Minibinder variants against an HsdM-like protein

The target was an HsdM-like protein from Pseudomonadota, possibly a single domain of it.

Target sequence: MNVQLHNELKSDIWEIANRLRGPYRPPQYRLVMLPMVVLRRLDCVLEPTKDAVLKQYKKLTAQKMPRNAMERLLGKAADPSRQYPLYNTSPFTFAKLLGDAENIAPNLVSYINGFSPTARAIFDRFKFNDQIEKLDSSNRLFTIVKAMADVDLHPDRIDNLQMGYPPR

Starting binder: KMTEEERELRRERLLDKLIKIINKEFDKFFKKYDNYFNDDGYGGSGDLDDLQDEFLYHLLPFLYPVEKILISE

The predicted pose of the binder on its target:
């Protein structure tokens, strides 16, 4: 990752984490920041083919396609090169979530529930729904989603994931 | 050859291990910068810049192992 991109991400990510002051103490920042950054990354990764996946989902649902076949075909619609399916069938993206501030919490939960099973399980392991409730009740959820939507994590900008460090 | 159930259990174990590693690394980070968040005499820009670098350093590289778990066999 070049120095300019690193500095932009540093400033953006810190600005978002700083909005957690009050309801969160510093040791709890990761409870929000880890799942949110993962979610935004998946939002960016899936964006180029999201419309194609939604069209395929509507078609396969109308055909009453068996679940295992549907999951394989949706995975292929999202990216035929992947060995395991990764997709989202909800109508949401970060950009679309921002269109309805009043319902941001239930819409974000619906967005997460639209992921393929393995991806959805990640957010269960993070217990992210608990943080969504807490962020919403403290009036922080919409502003954090809005700020995260401005963080560009598309693979063609962040190719450093292949050069990223494993956790220490 | 693993069944689909065995693959799912393996992915769940990998996720649990990754989350443990992440939690341990962030515990170290927050102990290091506890004074900044308590306003105990840290007003210098140097401490804030180091904090921001370290926070990003602990967050962004985790995207790689997470994505690999999602799409790997």
């Amino acid at each position: 990752m070049n120095v300019q991109l690193h500095n932009e991400l540093k400033s953006d990510i810190w600005e978002i984490a700083n909005r957690l002051r009050g309801p969160y103490r510093p040791p709890q920042y990761r409870l929000v920041m880890l799942p949110m950054v993962v979610l935004r990354r998946l939002d960016c990764v899936l964006e180029p083919t999201k419309d194609a996946v939604l069209k395929q989902y509507k078609k396969l649902t109308a055909q009453k396609m068996p679940r295992n076949a549907m999951e394989r075909l949706l995975g292929k619609a999202a990216d035929p090169s992947r060995q395991y399916p990764l997709y989202n069938t909800s109508p949401f993206t970060f950009a679309k979530l921002l269109g309805d501030a009043e319902n941001i919490a239930p819409n974000l939960v619906s967005y997460i529930n639209g992921f393929s099973p393995t991806a959805r399980a990640i957010f269960d392991r993070f217990k992210f729904n608990d943080q969504i409730e807490k962020l919403d009740s403290s009036n922080r959820l919409f502003t954090i989603v809005k700020a995260m939507a401005d963080v560009d994590l598309h693979p063609d900008r962040i190719d450093n994931l292949q050069m990223g460090y494993p956790p220490r | 050859k693993m069944t689909e159930e065995e693959r799912e259990l393996r992915r769940e174990r990998l996720l649990d291990k990754l989350i443990k590693i992440i939690n341990k690394e962030f515990d170290k980070f927050f102990k290091k910068y506890d004074n900044y968040f308590n306003d105990d005499g840290y007003g210098g820009s140097g401490d804030l810049d180091d904090l921001q670098d370290e926070f990003l350093y602990h967050l962004l590289p985790f995207l790689y192992p997470v994505e690999k778990i999602l799409i790997s066999e």

All structures and outcomes described here were computed, and none was measured in an experiment.

The first variant changed the binder's Phe55 to Tyr, and computed binding went down sharply. Phe55, in the second helix, had nestled among the target's Ile13, Trp14, Ala17, Tyr29 and Met33. With tyrosine, the model could not place the binder reliably, perhaps because this largely nonpolar pocket offered the added hydroxyl no partner. The starting design remained the incumbent, the best so far.

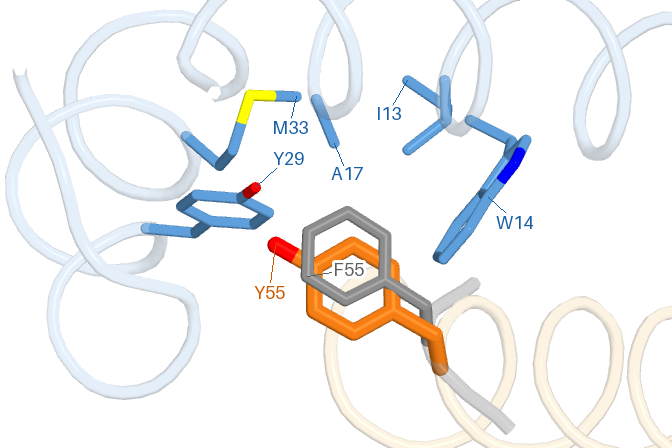
Phe55 to Tyr beside the target's Ile13, Trp14, Ala17, Tyr29 and Met33, with the old side chain gray, the new one orange and target residues blue. The close-ups each come from a single predicted structure, whose polar contacts are dashed; the description keeps to bonds found in a majority of the models.

Changing Asp53 to Ser made the binder more likely to bind, by the model. This second-helix aspartate had formed a salt bridge with the target's Lys10, and serine replaced it with a hydrogen bond. Elsewhere, the binder's Asp27 gained a salt bridge to the target's Arg30, so the benefit may not have been local. This variant became the incumbent.

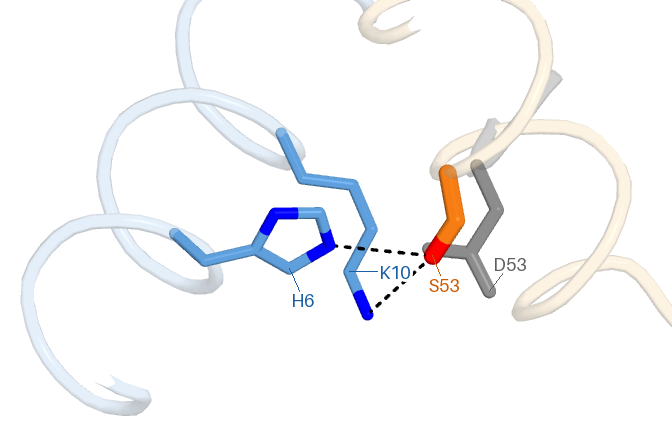
Asp53 to Ser, with the target's His6 and Lys10.

Phe55 to Tyr, tried again on the new incumbent, was strongly disfavored by the calculation. The tyrosine reached the target's Ile13, Trp14 and Ala17 but lost Met33, and the binder's Ile71 lost its backbone hydrogen bonds to a target loop. The pocket again seemed to prefer a ring without a hydroxyl, and Phe55 stayed.

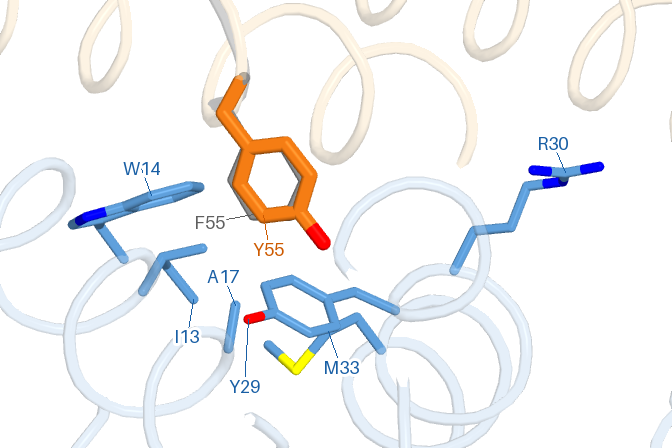
Phe55 to Tyr amid the target's Ile13, Trp14, Ala17, Tyr29, Arg30 and Met33.

A variant pairing Lys32 to His with Phe62 to Arg came out far behind in the prediction. Lys32 had made no lasting contact, whereas Phe62 had rested against the target's Leu34, Val38 and Phe126. No dependable complex emerged, and the pair was dropped. A charge on that hydrophobic patch was the likelier cause, though the changes were not separated.

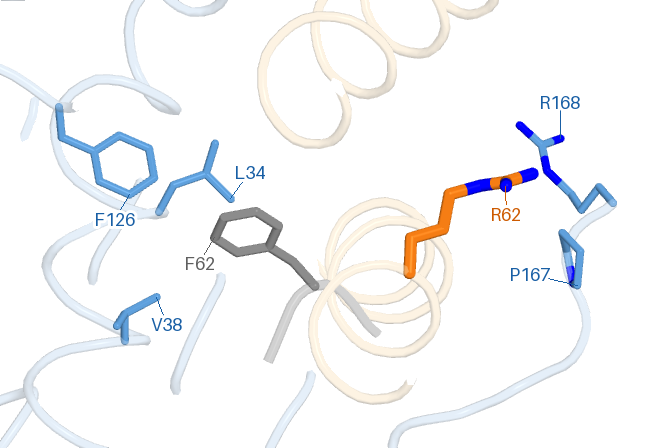
Phe62 to Arg, overlaid on the earlier design's pose, with the target's Leu34, Val38, Phe126, Pro167 and Arg168.

With Phe37 to Trp and His58 to Tyr, the binder was much less likely to bind, by the model. Phe37, in the first helix, had touched the target's Trp14 and Pro26, while His58 had no regular partner. The variant's placement was too uncertain to show whether either larger ring was responsible, and neither was kept.

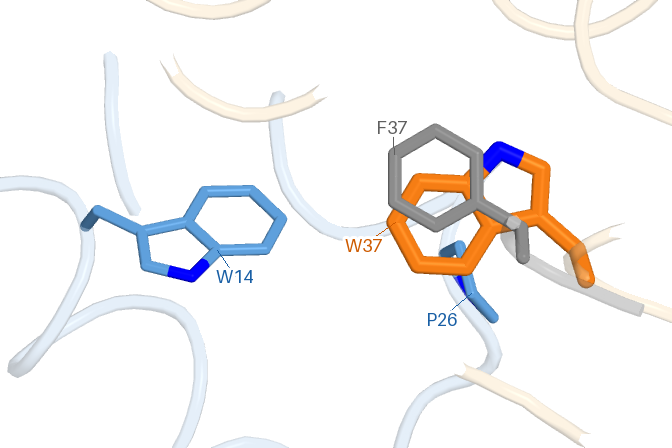
Phe37 to Trp near the target's Trp14 and Pro26.

Phe26 to Met together with Ile71 to Lys sent computed binding up. In the first helix, methionine kept the phenylalanine's contact with the target's Arg30 but not with Leu34. Near the binder's C-terminus, Ile71 had touched the target's Arg82 and Leu86 and made backbone hydrogen bonds to Gln83 and Tyr84; lysine simply lay against Tyr84. The binder's Val66 and Leu70 gained contacts with the target's Val38 and Tyr84, respectively, but the contacts did not clearly explain the improvement. Both changes entered the incumbent.

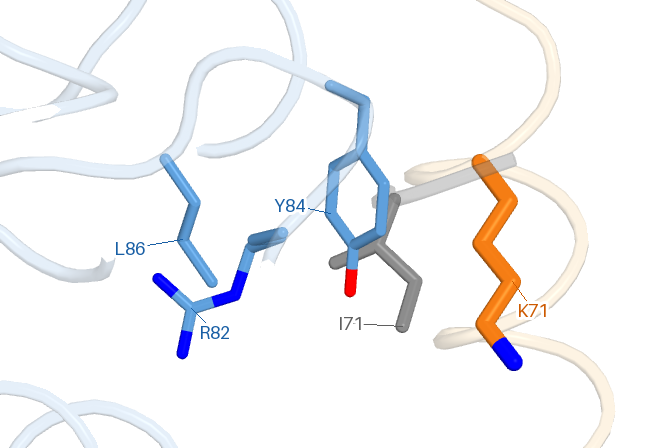
Ile71 to Lys, with the target's Arg82, Tyr84 and Leu86.

The calculation heavily disfavored Gln52 to Lys combined with Leu59 to Asn. Gln52 had lain against the target's Lys10 and Trp14, and Leu59 against its Met33 and Leu34. The model found no convincing arrangement for the variant, which was set aside. Repulsion from Lys10, a polar amide on a greasy surface, or both could have been responsible.

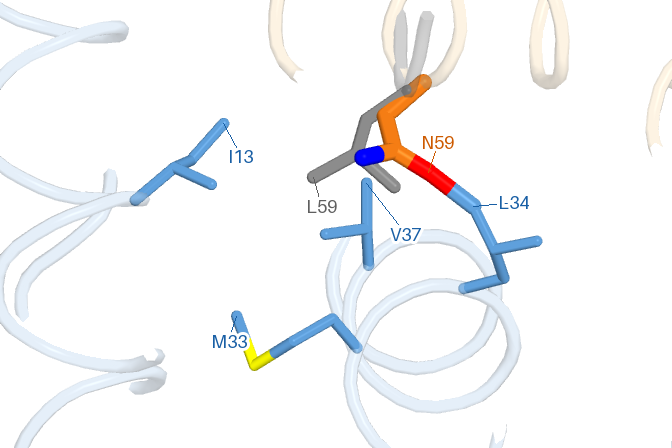
Leu59 to Asn facing the target's Ile13, Met33, Leu34 and Val37.

Asn23 to Thr left computed binding about level. This first-helix asparagine had made a hydrogen bond involving backbone with the target's Arg30, and threonine both hydrogen-bonded to that arginine and leaned against it. Either small polar residue apparently served, and the incumbent kept Asn23.

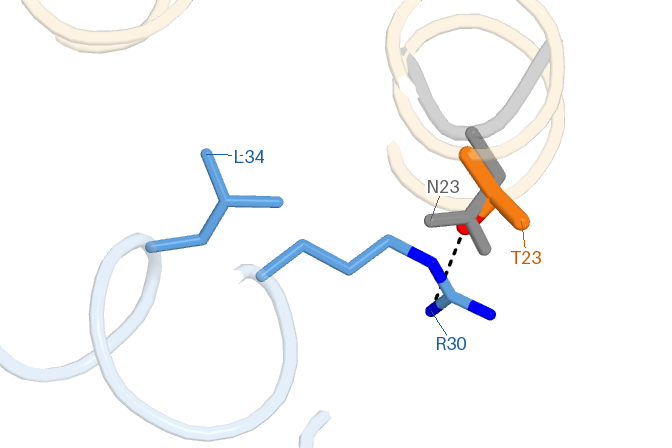
Asn23 to Thr, with the target's Arg30 and Leu34.

When Leu59 was changed to Trp, computed binding went down. The indole retained leucine's contacts with the target's Met33 and Leu34 and also reached Arg30. However, the binder's Asn23 and Asp27 lost their polar links to that arginine, suggesting that the bulky ring disturbed its neighbors. Leucine was retained.

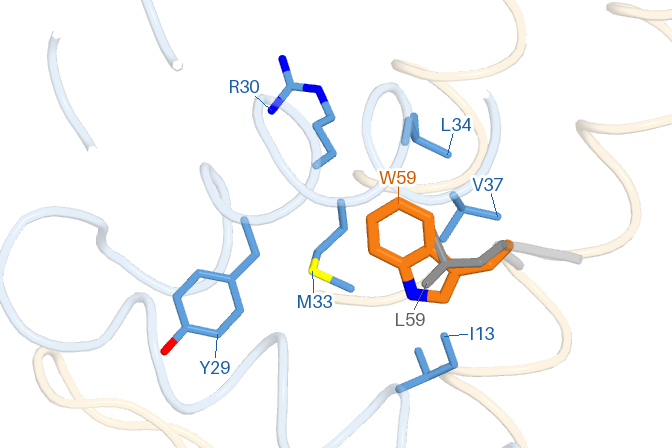
Leu59 to Trp among the target's Ile13, Tyr29, Arg30, Met33, Leu34 and Val37.

Phe55 to Tyr with Leu70 to Val finished far behind the incumbent in the prediction. Tyrosine again lacked the contact with the target's Met33. Valine, late in the second helix, held on to the target's Thr118, Ala119 and Ile122 and exchanged Tyr84 for Leu86. Given its earlier results alone, the tyrosine could have accounted for the drop. Neither change was adopted.

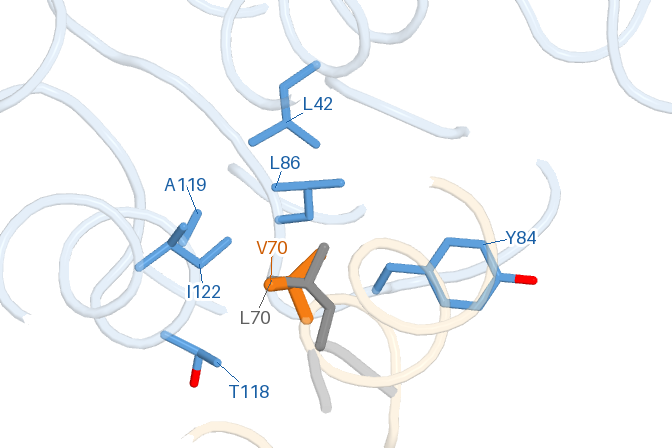
Leu70 to Val, with the target's Leu42, Tyr84, Leu86, Thr118, Ala119 and Ile122.

After Leu70 to Ala and Glu73 to Asn, the binder was about as likely to bind as before, by the model. Alanine touched only the target's Leu42 and Ala119, and the terminal asparagine merely grazed Pro85, which the glutamate had rested against. The binder's Val66 and Ile69 picked up the target's Ile122, perhaps compensating for the missing leucine. The incumbent stood.

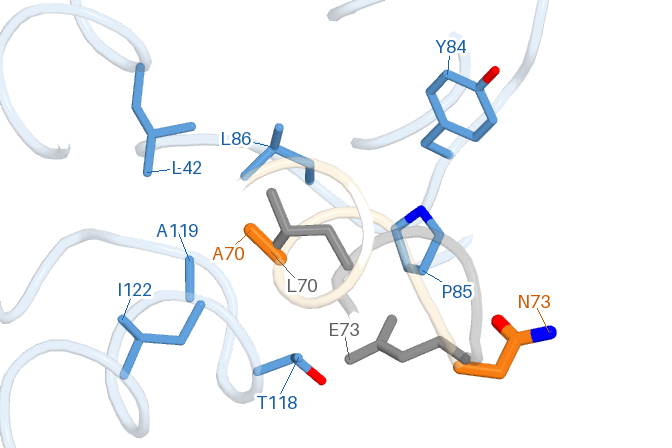
Leu70 to Ala and Glu73 to Asn, with the target's Leu42, Tyr84, Pro85, Leu86, Thr118, Ala119 and Ile122.

Phe37 to Trp, this time with Leu48 to Met, was disfavored by the calculation. Tryptophan met the same target residues as phenylalanine, Trp14 and Pro26, and methionine firmed up a marginal contact with Trp14. Farther away, the binder's Phe62 lost the target's Val38 and Phe126. Extra contact around Trp14 may have come at the expense of the fit elsewhere, and the pair was discarded.

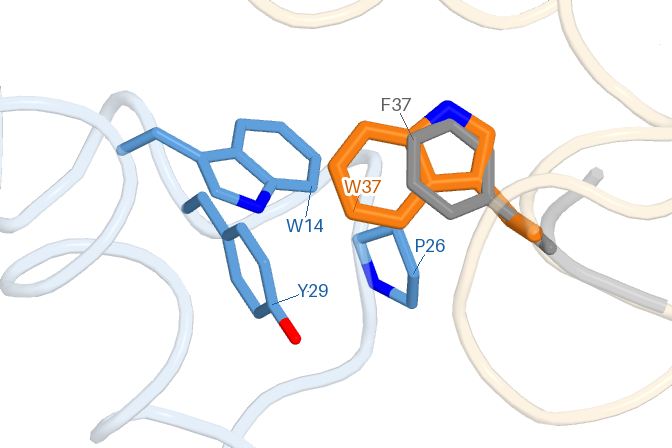
Phe37 to Trp alongside the target's Trp14, Pro26 and Tyr29.

Phe37 to Glu with Pro61 to Thr came out far ahead in the prediction. Glutamate gave up the target's Trp14 and Pro26 for a salt bridge with Arg21, while the binder's Phe29 and Tyr33 took up contact with Trp14. Pro61 had touched the target's Tyr165, whereas threonine only brushed Gln162. The new charge pair may have helped, as may removing a proline from the second helix, but neither was tested alone. This variant became the incumbent.

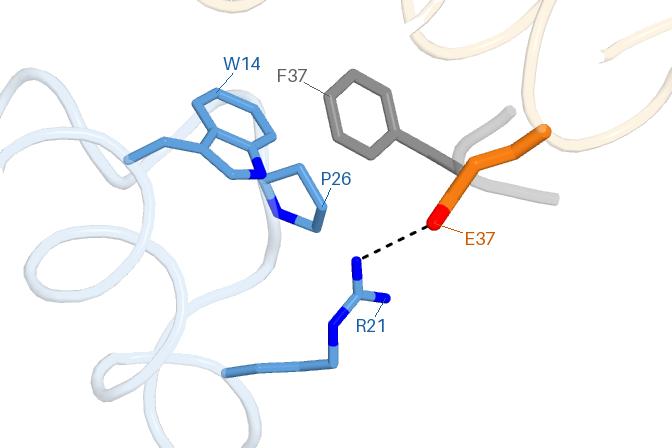
Phe37 to Glu, with the target's Trp14, Arg21 and Pro26.

Computed binding fell steeply with Phe30 to Glu. The first-helix ring had covered the target's Pro26, Pro27 and Tyr29, and glutamate kept only Pro27. The binder's Tyr33 also lost the target's Trp14, and Asn23 its hydrogen bonds to Arg30. A carboxylate was presumably a poor substitute against these target rings, so Phe30 stayed.

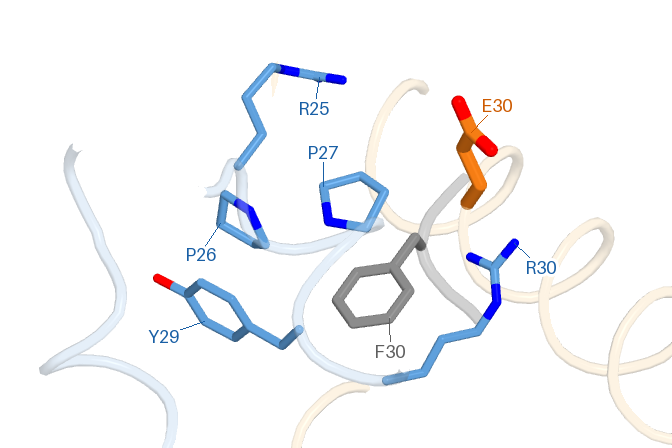
Phe30 to Glu beside the target's Arg25, Pro26, Pro27, Tyr29 and Arg30.

Tyr33 to Ser made the binder far less likely to bind, by the model. Tyrosine had lain against the target's Trp14 and Pro26 and hydrogen-bonded to Arg21, whereas serine made no lasting contact. The binder's Phe29 and Phe30 also lost partners, suggesting that these aromatics supported one another. The change was rejected.

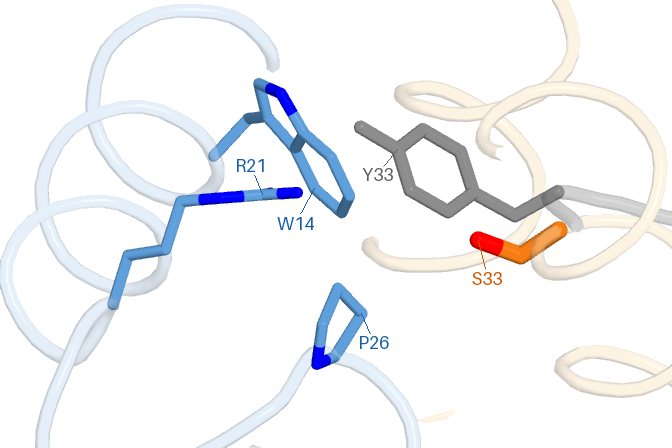
Tyr33 to Ser, with the target's Trp14, Arg21 and Pro26.

The calculation strongly disfavored Phe62 to Tyr. Of the phenylalanine's target partners, Leu34, Val38 and Phe126, tyrosine retained only Leu34. Consistent with the earlier arginine variant, this patch appeared intolerant of polar groups. The incumbent was unchanged.

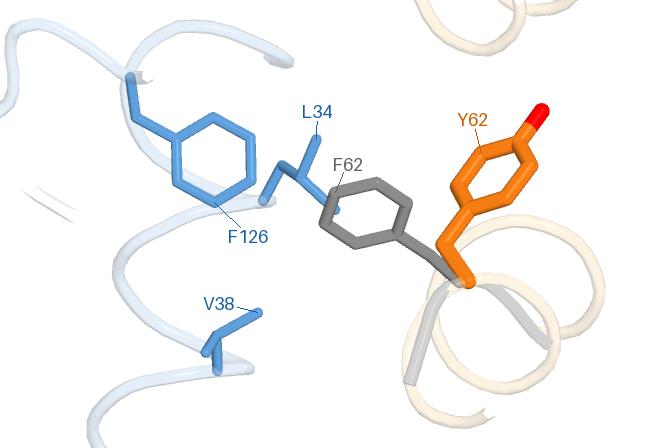
Phe62 to Tyr facing the target's Leu34, Val38 and Phe126.

Thr61 to Gly with Leu63 to Ala drew roughly level in the prediction. Glycine traded a slight touch on the target's Gln162 for a backbone hydrogen bond with Tyr165, and alanine kept the target's Val38 but lost Val37 and Arg41. The binder shifted, and its Glu67 regained a salt bridge to the target's Arg41, so gains may have offset losses. Neither change was carried forward.

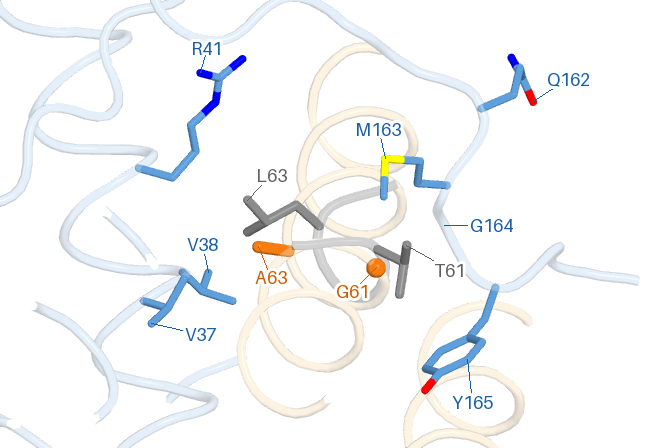
Thr61 to Gly and Leu63 to Ala, with the target's Val37, Val38, Arg41, Gln162 and Tyr165.

The best design overall carried Phe26 to Met, Phe37 to Glu, Asp53 to Ser, Pro61 to Thr and Ile71 to Lys. It came out far ahead of the start in the prediction, with a confidently modelled interface.

Final binder: KMTEEERELRRERLLDKLIKIINKEMDKFFKKYDNYENDDGYGGSGDLDDLQSEFLYHLLTFLYPVEKILKSE

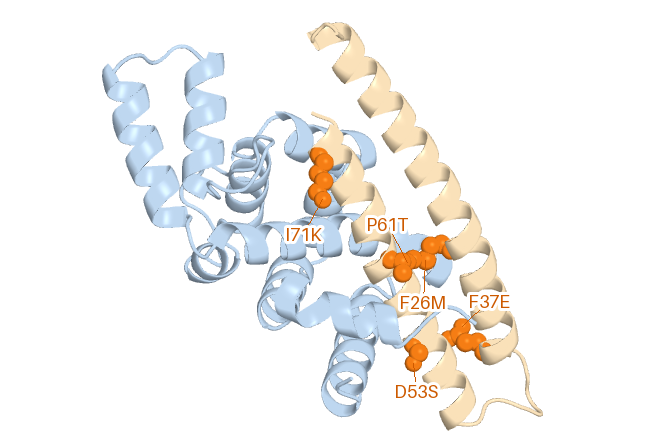
The final complex, with the target pale blue, the binder pale orange and side chains that differ from the start as orange spheres.

The predictions favored a hydrophobic center on the binder's second helix: Phe55 against the target's Ile13, Trp14, Ala17 and Met33, Leu59 against Met33, Leu34 and Val37, and Phe62 against Leu34, Val38 and Phe126. On the first helix, they favored aromatics, with Phe30 over the target's Pro26, Pro27 and Tyr29, and Tyr33 reaching Trp14 and Arg21. Around these, the binder's Asp16, Asp27, Glu37 and Asp49 paired with the target's Arg125, Arg30, Arg21 and Lys10, respectively, though none was tested individually. Binder position 23 accepted either Asn or Thr, and positions 63 and 70 tolerated alanine in paired changes. The calculation disfavored hydroxyls on the rings at 55 and 62, extra bulk at 59, and loss of the rings at 30 and 33, along with variants carrying Trp37, Asn59 or Arg62.